# Nanobody designs against a SnoaL-like protein from Actinomadura

The target is a SnoaL-like domain-containing protein from Actinomadura; the sequence used may be one domain of it. SnoaL-like domains generally fold as a curved sheet packed against helices. The binder is a nanobody, a single antibody domain that usually reaches its target through three loops, CDR1, CDR2 and CDR3. Structures and outcomes alike are computed: each effect below is read from a predicted complex and judged at its interface, not measured. Whether any of these designs really binds is unknown.

Target sequence: MTAEQAVTDAYTAYWDASPRAAVLPREQGRAVLAPYSEPTHTEKLLDGAANWQRKGVEPWGRVIVHVTSVKVNGHYARVTDCQDVSHAGIARARTHQLIPGTAGSPRVEIAADMLQGADGRWRLKQKMLMGNRCEPSRS

Starting nanobody, the first parent sequence: QVQLAESGGGLVQPGGSLRLSCSASGGIFFGYIVGWYRQAPGKQRELVASILLFSDGYTNYADSVKGRFTISRDNVEKRVYLEMNNLKPEDTAVYYCNAETWSDQYWGQGTQVTVSS

A model of the two together, with the target as the first chain:
């Protein structure tokens, strides 16, 4: 497995884990995120999840990542993702029902920094929403 | 990178009105909770109002502004507004636009609102 493929797999797994973590009690959410996210980013995500829990909302559906670039330099990597968020949205936590009109954009450009730990795992350190002018098929 | 820009602040007399505007580059209003926060000198930043994009079913207001402030959105122009009426000296603060997902938050630079005779 190349370093670029390992980074891509870890990045993809982060997006699968994070909505699951967001609906759990904080300690359990931290445990779910620990393999995929650096501690500082994990706490930021858990703070956001706590705010959503207090507002009675939760993530609905799933994002589809389309990684368009991976640049590895030692134990650091930069990922660019033209993410499809059109099948993800916001639900009321009490009923789990999607709030109509909350689905995301089919093209969301995300940049992410990944760090490789001593255990060899790539974890997300930070991410930035860059815009919505991207093409999912670039590599 | 997503960036938020506030406008519409200024100096106004008690009882007056202002309309704040927040714009976002990069499509930030899709799937986001957008809010206005304020911070007066020496105080903690506090939520003023928030709105869930593309839904009429969620708005949230601080008790101190209910009935006086209205948050709204324009999905075509990708803007969020805070209409502030019957302003009081205690509304004096820097007002910040915030956009958040379940995993992230973005802040504007702030716009000053001063309510004084």
């Amino acid at each position: 497995m190349t370093a670029e493929q390992a980074v891509t797999d870890a990045y993809t797994a982060y997006w699968d884990a994070s909505p699951r973590a967001a609906v759990l009690p904080r300690e359990q959410g931290r445990a779910v995120l620990a393999p995929y996210s650096e501690p500082t980013h994990t706490e930021k995500l858990l703070d956001g999840a706590a705010n959503w829990q207090r507002k009675g909302v939760e993530p609905w559906g799933r994002v589809i990542v389309h990684v368009t670039s991976v640049k590895v330099n030692g134990h650091y990597a930069r990922v660019t993702d033209c993410q499809d968020v059109s099948h993800a949205g916001i639900a009321r936590a009490r009923t789990h029902q999607l709030i109509p009109g909350t689905a995301g954009s089919p093209r969301v450009e995300i940049a992410a920094d990944m760090l490789q730990g001593a255990d060899g795992r790539w974890r997300l350190k930070q991410k930035m929403l860059m815009g919505n002018r991207c093409e999912p098929s670039r590599s | 990178q997503v960036q938020l820009a506030e406008s519409g602040g200024g100096l106004v007399q008690p009882g007056g009105s202002l309309r704040l505007s927040c714009s976002a580059s990069g499509g930030i209003f899709f799937g986001y909770i957008v809010g206005w926060y304020r911070q007066a000198p020496g105080k903690q930043r506090e939520l003023v109002a928030s709105i869930l994009l593309f839904s009429d079913g969620y708005t949230n207001y601080a008790d101190s502004v209910k009935g006086r402030f209205t948050i709204s959105r324009d999905n075509v122009e990708k803007r969020v507004y805070l209409e502030m009426n019957n302003l009081k000296p205690e509304d004096t603060a820097v007002y910040y636009c915030n956009a958040e997902t379940w995993s992230d938050q973005y802040w504007g630079q702030g716009t000053q609102v001063t309510v004084s005779s």

Both chains are numbered straight through from their first residue, so the binder's numbers do not follow an antibody scheme.

The target site combines helices, strands and a loop. The helices supply Ser18, Pro19, Ala22, Leu45 and Trp52, along with polar Asn51 and the positively charged Lys44 and Lys55. The strands add Ile90, Leu129 and the charged Arg92 and Lys127. The loop from Ile99 to Ser105 is rich in glycine and small residues. The starting nanobody has no confidently predicted pose here, so its own contacts cannot be described.

1. In the W102Y mutant, the bond with the target is predicted to be much stronger than in the parent sequence. Residue 102 sits in CDR3. Trp102 has no reliable placement to compare with, but Tyr102 settles among the target's Ser18, Pro19, Ala22, Leu45, Trp52 and Pro59. Its side chain hydrogen-bonds to Ser18, and its backbone pairs with that of Ala49. A likely reason is that tyrosine offers both an aromatic ring for the greasy surroundings and a hydroxyl for the serine. W102Y is carried forward in the new parent sequence.

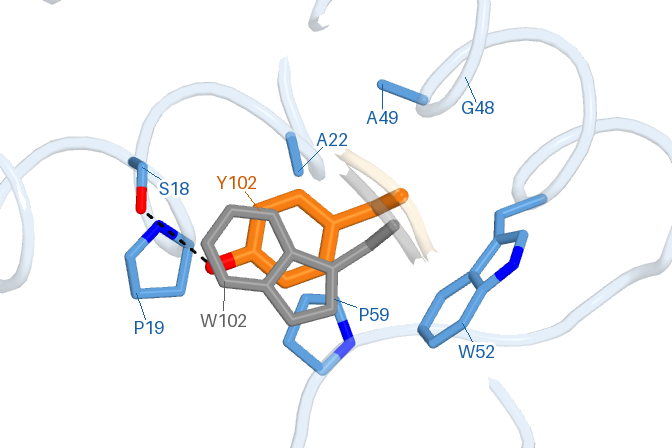
Close-up of W102Y with target residues Ser18, Pro19, Ala22, Gly48, Ala49, Trp52 and Pro59; the old side chain is gray, the new one orange and the target blue. Only one of the repeated predictions is pictured each time, with dashes for its possible hydrogen bonds; the text counts only contacts that most of the models share.

2. Carrying L52H and Y106F, the binder is predicted to attach to the target less firmly. In CDR2, Leu52 rests on the target's Thr102, whereas His52 turns up against Lys55. In CDR3, Tyr106 makes only slight contact with the target's Leu129, and Phe106 packs there properly. The binder's Tyr58 also loses its contact with the target's Val57. Histidine may be a poor neighbor for a positively charged lysine, but the two substitutions are not separated here. The parent sequence is unchanged.

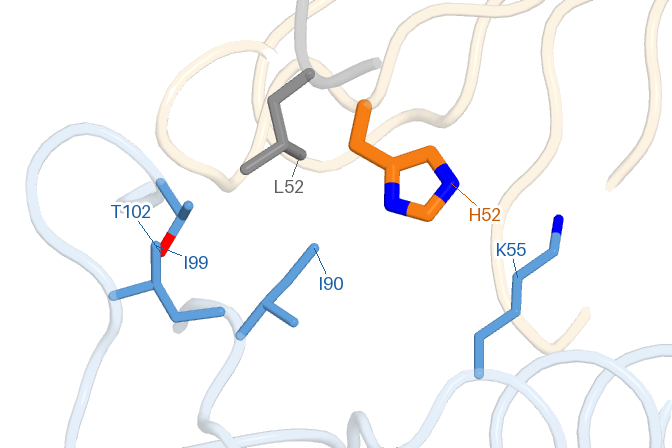
Close-up of L52H with target residues Lys55, Ile90, Ile99 and Thr102.

3. In comparison to the parent sequence, the binder carrying S103M shows a large predicted loss of affinity for the target. Ser103, in CDR3, lies against the target's Leu45 and hydrogen-bonds to Lys127 through its side chain. Met103 touches more of the surface (Pro19, Ala22, Leu45 and Pro59), but only its backbone now bonds to Lys127. The whole pose shifts: the binder's Tyr32 gains contacts, while Glu100 loses its hydrogen bond to the target's Asn51. The probable cause is size, with a long side chain forced in where a small one fits. This mutant is dropped.

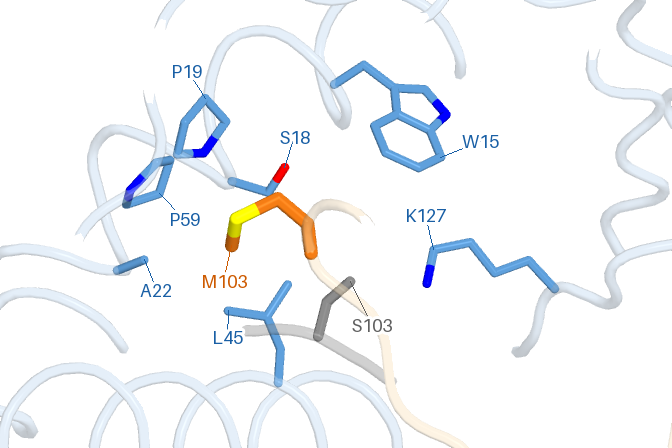
Close-up of S103M with target residues Trp15, Ser18, Pro19, Ala22, Leu45, Pro59 and Lys127.

4. The mutant with T101I and Y102F is predicted to bind the target far less tightly than the parent sequence. Both substitutions are in CDR3. In the parent, Thr101 lightly touches the target's Gly48 and Trp52, and Tyr102 fills its pocket and bonds to Ser18. In the mutant, neither new residue has a confident placement. Phenylalanine keeps the ring but has no hydroxyl to offer Ser18, which may contribute; Ile101 arrives at the same time, so the blame cannot be assigned. The parent sequence stays.

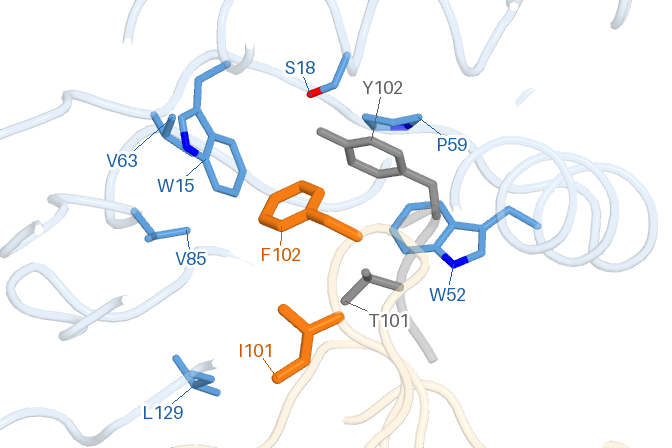
Close-up of Y102F and T101I with target residues Trp15, Ser18, Trp52, Pro59, Val63, Val85 and Leu129.

5. In the E100Q mutant, the bond with the target is predicted to be weaker than in the parent sequence. Glu100, in CDR3, hydrogen-bonds to the target's Asn51, packs on Trp52 and forms a salt bridge with Lys55. Gln100 keeps only the bond to Asn51. Elsewhere the binder's Tyr106 gains contact with the target's Leu129, without making up the difference. The simplest inference is that glutamine, being neutral, cannot replace the salt bridge. The substitution is not kept.

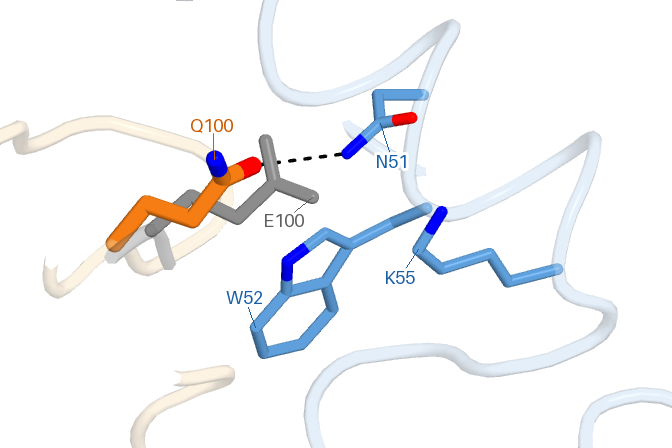
Close-up of E100Q with target residues Asn51, Trp52 and Lys55.

6. Carrying Y102T, the binder is predicted to attach to the target much less firmly. This substitution stands alone, at the CDR3 position where Tyr102 packs among the target's Ser18, Pro19, Ala22, Leu45, Trp52 and Pro59. With Thr102 there is no confident placement at all. Threonine still has a hydroxyl but lacks the ring, so the inference is that the hydroxyl by itself is not enough to hold this site. Tyr102 remains in the parent sequence.

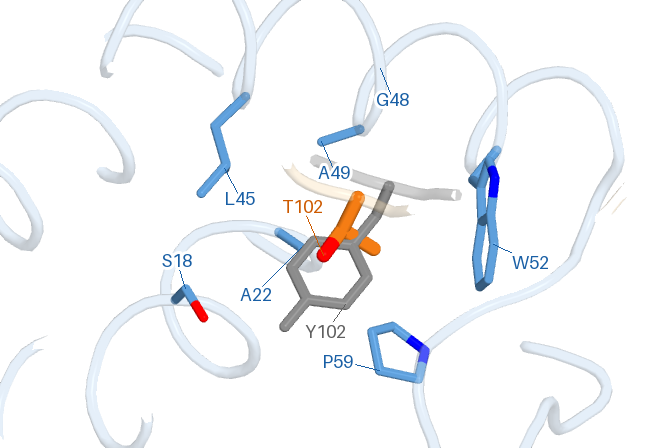
Close-up of Y102T with target residues Ser18, Ala22, Leu45, Gly48, Ala49, Trp52 and Pro59.

7. In comparison to the parent sequence, the binder carrying L52V and Y58G shows essentially no predicted change in affinity for the target. Both positions are in CDR2. Leu52 gives up its contact with the target's Thr102, and Tyr58 its contact with Val57; neither replacement touches the target steadily. The binder's Tyr106 meanwhile packs on the target's Leu129. The two lost contacts may matter little, or small effects may cancel. With no gain, the parent sequence is left as it is.

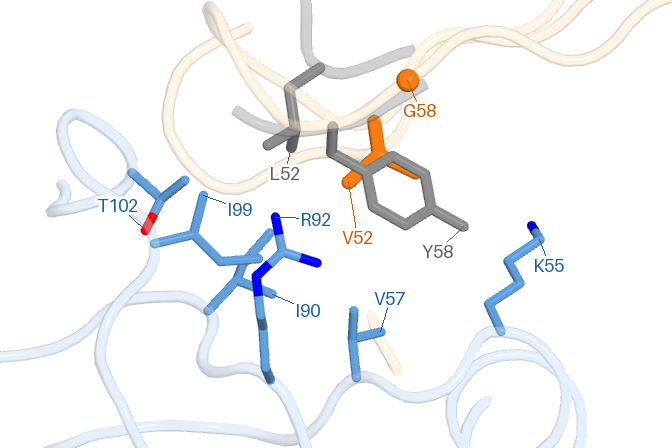
Close-up of L52V and Y58G with target residues Lys55, Val57, Ile90, Arg92, Ile99 and Thr102.

8. The mutant with L52I and Q105E is predicted to bind the target more tightly than the parent sequence. In CDR2, Leu52 sits on the target's Thr102, while Ile52 packs on Ile90 instead. In CDR3, Gln105 only brushes the target's Lys44, Asp47 and Gly48, and Glu105 has no steady contact. The better-supported inference is that Ile52 gains from meeting another greasy side chain, though the share due to Glu105 is not isolated. Both substitutions enter the new parent sequence.

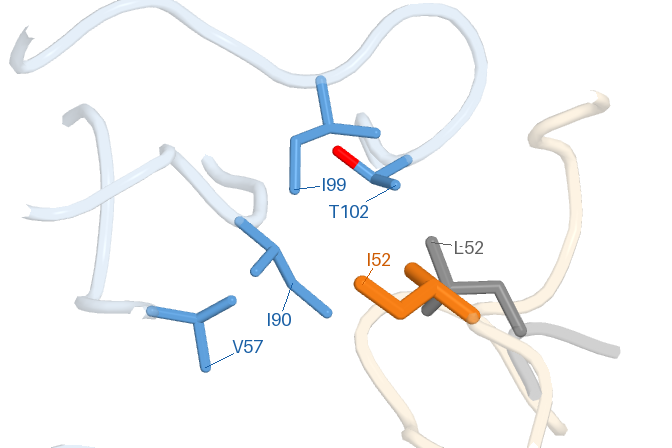
Close-up of L52I with target residues Val57, Ile90, Ile99 and Thr102.

9. In the F54N mutant, the bond with the target is predicted to be stronger than in the parent sequence. Phe54, in CDR2, packs on the target's Gly101, while Asn54 makes no steady contact. The gains lie nearby: the binder's Ile52 now also packs on the target's Ile99, and the backbone of Gly57 hydrogen-bonds to Arg92. The binder's Phe30 loses its contact with Ser105. One plausible reading is that a polar asparagine is more comfortable than a large greasy ring at a position with little to pack against. F54N joins the parent sequence.

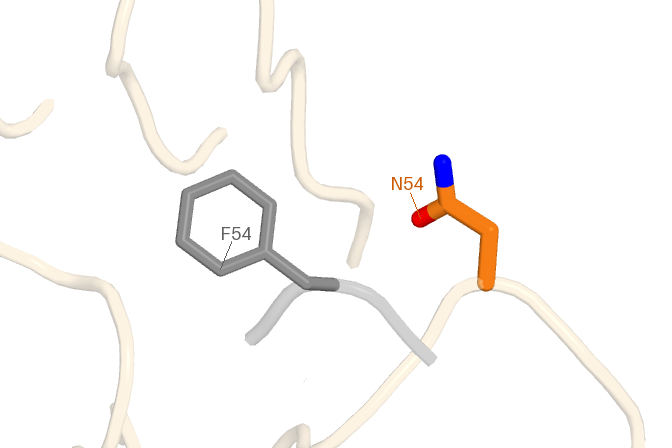
Close-up of F54N, with the old binder laid onto the new pose; no target residue is close enough to be drawn.

10. Carrying G31S and Y106G, the binder is predicted to attach to the target much less firmly. In CDR1, the backbone of Gly31 pairs with that of the target's Thr102; Ser31 is left with glancing contacts. In CDR3, the side chain of Tyr106 packs on the target's Leu129 and bonds to its backbone, and Gly106 does neither. The pose shifts, and the binder's Val2 also lets go of Leu129. Glycine has no side chain with which to hold Leu129, a likely part of the loss, but G31S is not tested separately. The parent sequence stands.

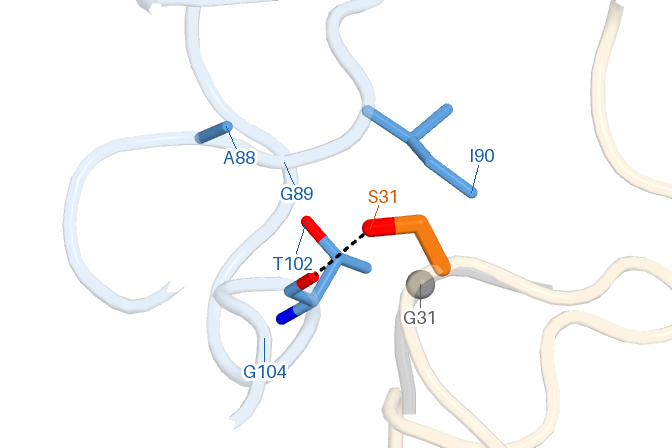
Close-up of G31S with target residues Ala88, Gly89, Ile90, Thr102 and Gly104.

11. In comparison to the parent sequence, the binder carrying S103L and E105H shows a predicted loss of affinity for the target. Both are CDR3 substitutions. Ser103 gives up its contact with the target's Leu45 and its bond to Lys127, while Leu103 packs on Ser18, Pro19 and Pro59. His105 gains packing and hydrogen bonds at Lys44, where Glu105 barely reaches. The pose shifts, and the binder's Ile28 and Gly26 lose contacts near the target's Asn132. Leucine's side chain cannot hydrogen-bond to Lys127, which may outweigh the new contacts. Neither substitution is kept.

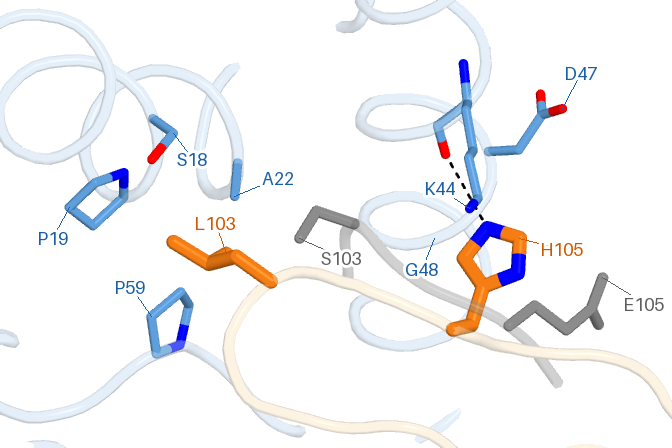
Close-up of S103L and E105H with target residues Ser18, Pro19, Ala22, Lys44, Asp47, Gly48 and Pro59.

12. The mutant with F30R and E100K is predicted to bind the target far less tightly than the parent sequence. In CDR1, Phe30 packs on the target's Gly104; Arg30 does too, and its side chain adds a hydrogen bond to the backbone of Ala103. In CDR3, Glu100 loses its bond to Asn51 and its salt bridge with Lys55, and Lys100 only grazes Asn51 and Trp52. A positive charge placed near the target's Lys55 is the likelier problem, though the pair is tested only together. The parent sequence does not change.

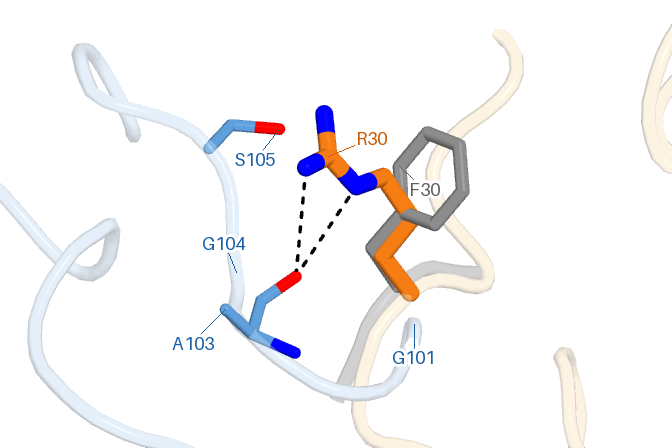
Close-up of F30R with target residues Gly101, Ala103, Gly104 and Ser105.

13. In the G57D mutant, the bond with the target is predicted to be about as strong as in the parent sequence. In CDR2, the backbone of Gly57 hydrogen-bonds to the target's Arg92, whereas Asp57 makes only slight contact with it. At the edge of the interface, the binder's Gln1 loses Met128 and Met130, and Val2 loses its backbone pairing with Leu129. These contacts alone would suggest a loss, so they do not explain the even result. Gly57 is retained.

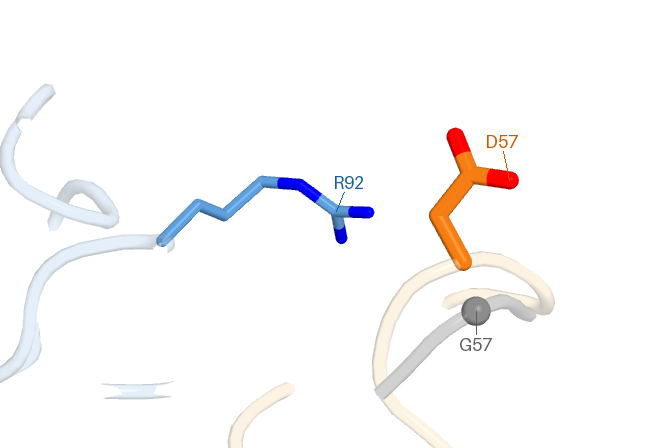
Close-up of G57D with target residue Arg92.

14. Carrying E100Q and T101K, the binder is predicted to attach to the target much less firmly. These CDR3 neighbors start from Glu100, bonded to the target's Asn51 and Lys55, and Thr101, which lightly touches Gly48 and Trp52. Afterwards neither has a confident placement. The loss of negative charge opposite Lys55 probably contributes, as E100Q alone already weakens an earlier parent. That mutant still keeps a pose, however, so Lys101 is a suspect too. The parent sequence stays put.

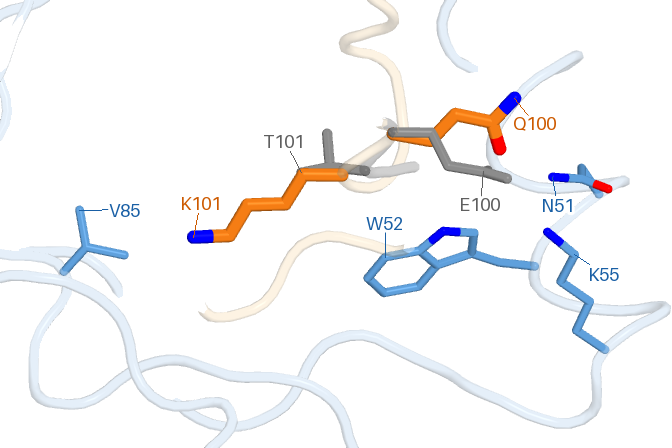
Close-up of E100Q and T101K, with the mutant laid onto the earlier design's pose, and target residues Asn51, Trp52, Lys55 and Val85.

15. In comparison to the parent sequence, the binder carrying G57E and T101I shows a large predicted loss of affinity for the target. In CDR2, Gly57 gives up its backbone bond to the target's Arg92, and Glu57 finds no steady contact. In CDR3, Ile101 barely meets Trp52, much as Thr101 does. The pose shifts: Glu100 loses its bond to the target's Asn51, although Glu105 gains one there. Ile101 lacks threonine's hydroxyl and is bulkier, which may disturb the loop, but the contacts do not settle which substitution is at fault. Both are left out.

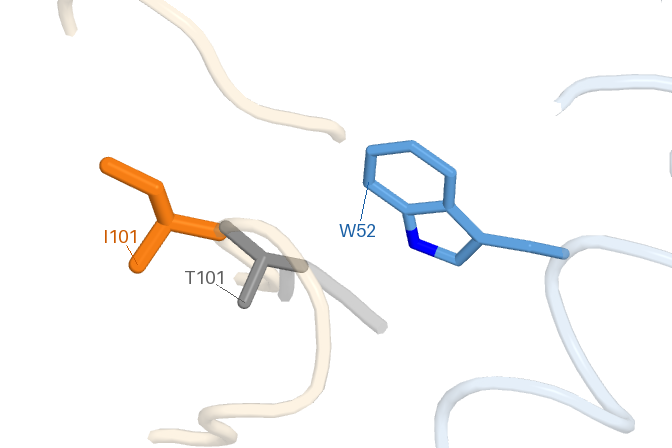
Close-up of T101I with target residue Trp52.

16. The mutant with I28S and G57E is predicted to bind the target more tightly than the parent sequence. In CDR1, Ile28 packs on the target's Leu129, Gly131 and Asn132; Ser28 swaps this for a backbone hydrogen bond to Asn132. In CDR2, Glu57 keeps the backbone bond to Arg92 and adds packing on Pro100. Nearby, the binder's Phe29 reaches Leu129 and Tyr37 bonds to Lys55. A small polar serine may suit the polar Asn132 better than isoleucine does. Glu57 cannot be sufficient alone, since it also appears in the much weaker mutant with Ile101. Both substitutions go into the parent sequence.

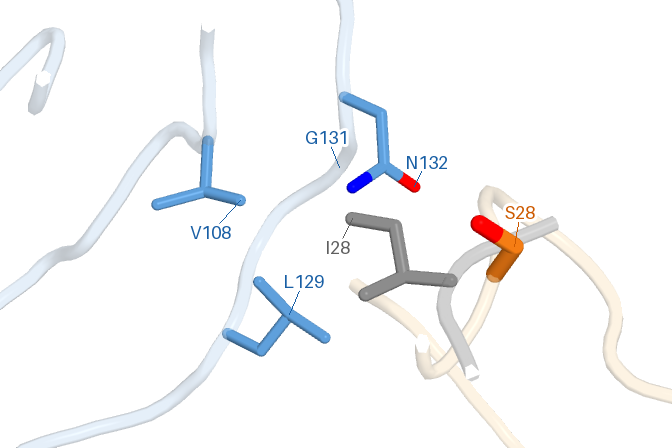
Close-up of I28S with target residues Val108, Leu129, Gly131 and Asn132.

17. In the Y106R mutant, the bond with the target is predicted to be weaker than in the parent sequence. The CDR3 residue Tyr106 packs on the target's Leu129, and its side chain bonds to that residue's backbone. Arg106 only skims Met128 and Leu129. The binder's Gln1, Phe29 and Thr101 each lose a contact as well. A charged arginine probably gains little from greasy Leu129, where an aromatic ring can pack. Tyr106 is kept.

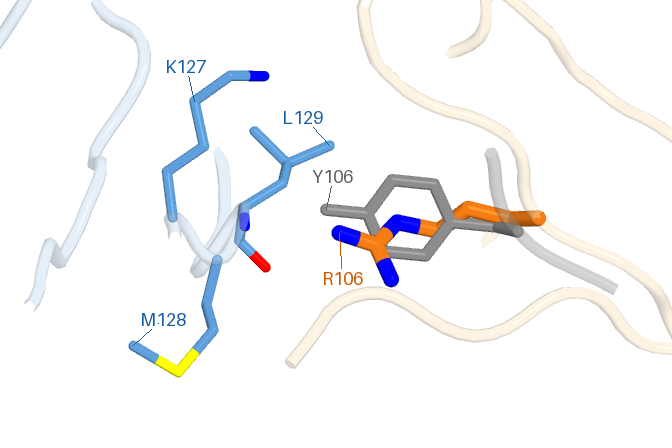
Close-up of Y106R with target residues Lys127, Met128 and Leu129.

18. Carrying S55L and Y106D, the binder is predicted to attach to the target much less firmly. In CDR2, the side chain of Ser55 hydrogen-bonds to the backbone of the target's Pro100; in CDR3, Tyr106 holds Leu129. In the mutant, neither Leu55 nor Asp106 has a confident placement. Leucine's side chain cannot make the hydrogen bond that serine makes, a likely contribution, but the effects of the two substitutions cannot be told apart. The parent sequence is again unchanged.

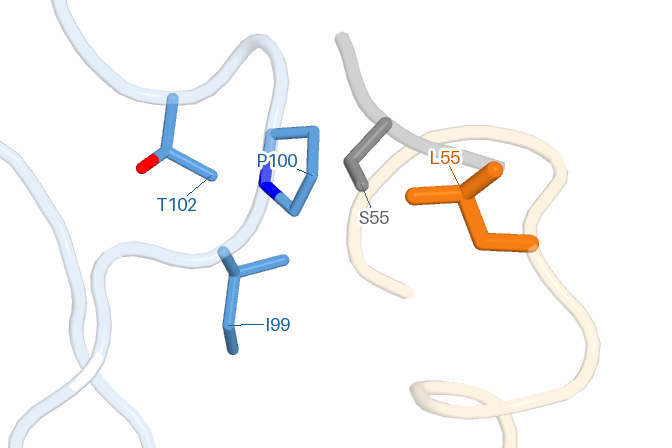
Close-up of S55L, with the mutant laid onto the earlier design's pose, and target residues Ile99, Pro100 and Thr102.

The best design overall is therefore the parent sequence set by the I28S and G57E mutant. Relative to the starting nanobody it carries I28S, L52I, F54N, G57E, W102Y and Q105E, and it is predicted to bind far better, with a confident pose.

Final nanobody: QVQLAESGGGLVQPGGSLRLSCSASGGSFFGYIVGWYRQAPGKQRELVASIILNSDEYTNYADSVKGRFTISRDNVEKRVYLEMNNLKPEDTAVYYCNAETYSDEYWGQGTQVTVSS

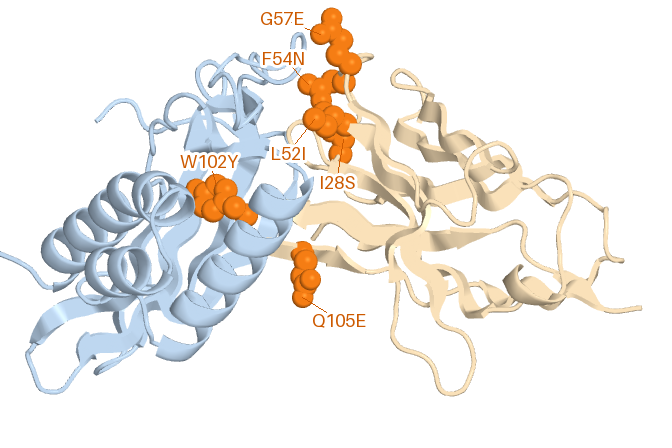
The whole final complex, with the target pale blue, the binder pale orange and the side chains that differ from the start shown as orange spheres.

## What this target wants from a binder

The predictions favor a binder anchored by CDR3. At position 102 they favor tyrosine, which combines a ring for the pocket around the target's Trp52 and Pro59 with a hydroxyl for Ser18; tryptophan, threonine and, alongside Ile101, phenylalanine all do much worse. Position 100 calls for glutamate, facing Lys55 and Asn51. Neutral glutamine weakens the prediction, and lysine appears only in a much weaker pair.

Position 103 favors a small polar serine near Leu45 and Lys127: methionine is much worse, and leucine is worse in company with His105. Position 106 favors tyrosine against Leu129. Arginine is worse there by itself, while phenylalanine, glycine and aspartate fall short only in pairs. Thr101 is best left alone for now, since every mutant that changes it fares much worse, though never as a single substitution. Asp104, never varied, forms salt bridges with the target's Lys44 and Lys127 in the final model, so a negative charge looks sensible there.

CDR2 plays a supporting part. Isoleucine at 52 suits the greasy Ile90 and Ile99, valine appears tolerable, and histidine is doubtful. Asparagine at 54 is preferred to phenylalanine. Ser55 offers a hydrogen bond to the backbone of Pro100. At 57, glutamate does well beside Ser28 but not beside Ile101, and aspartate makes no difference. In CDR1, serine at 28 is favored near Asn132, with its credit shared with Glu57.

What the predictions advise against is positive charge facing Lys55, bulk at position 103, and the loss of the tyrosine ring or hydroxyl at 102. More contacts do not guarantee a better design: Met103 touches more of the target than Ser103 and is still predicted to bind much less well.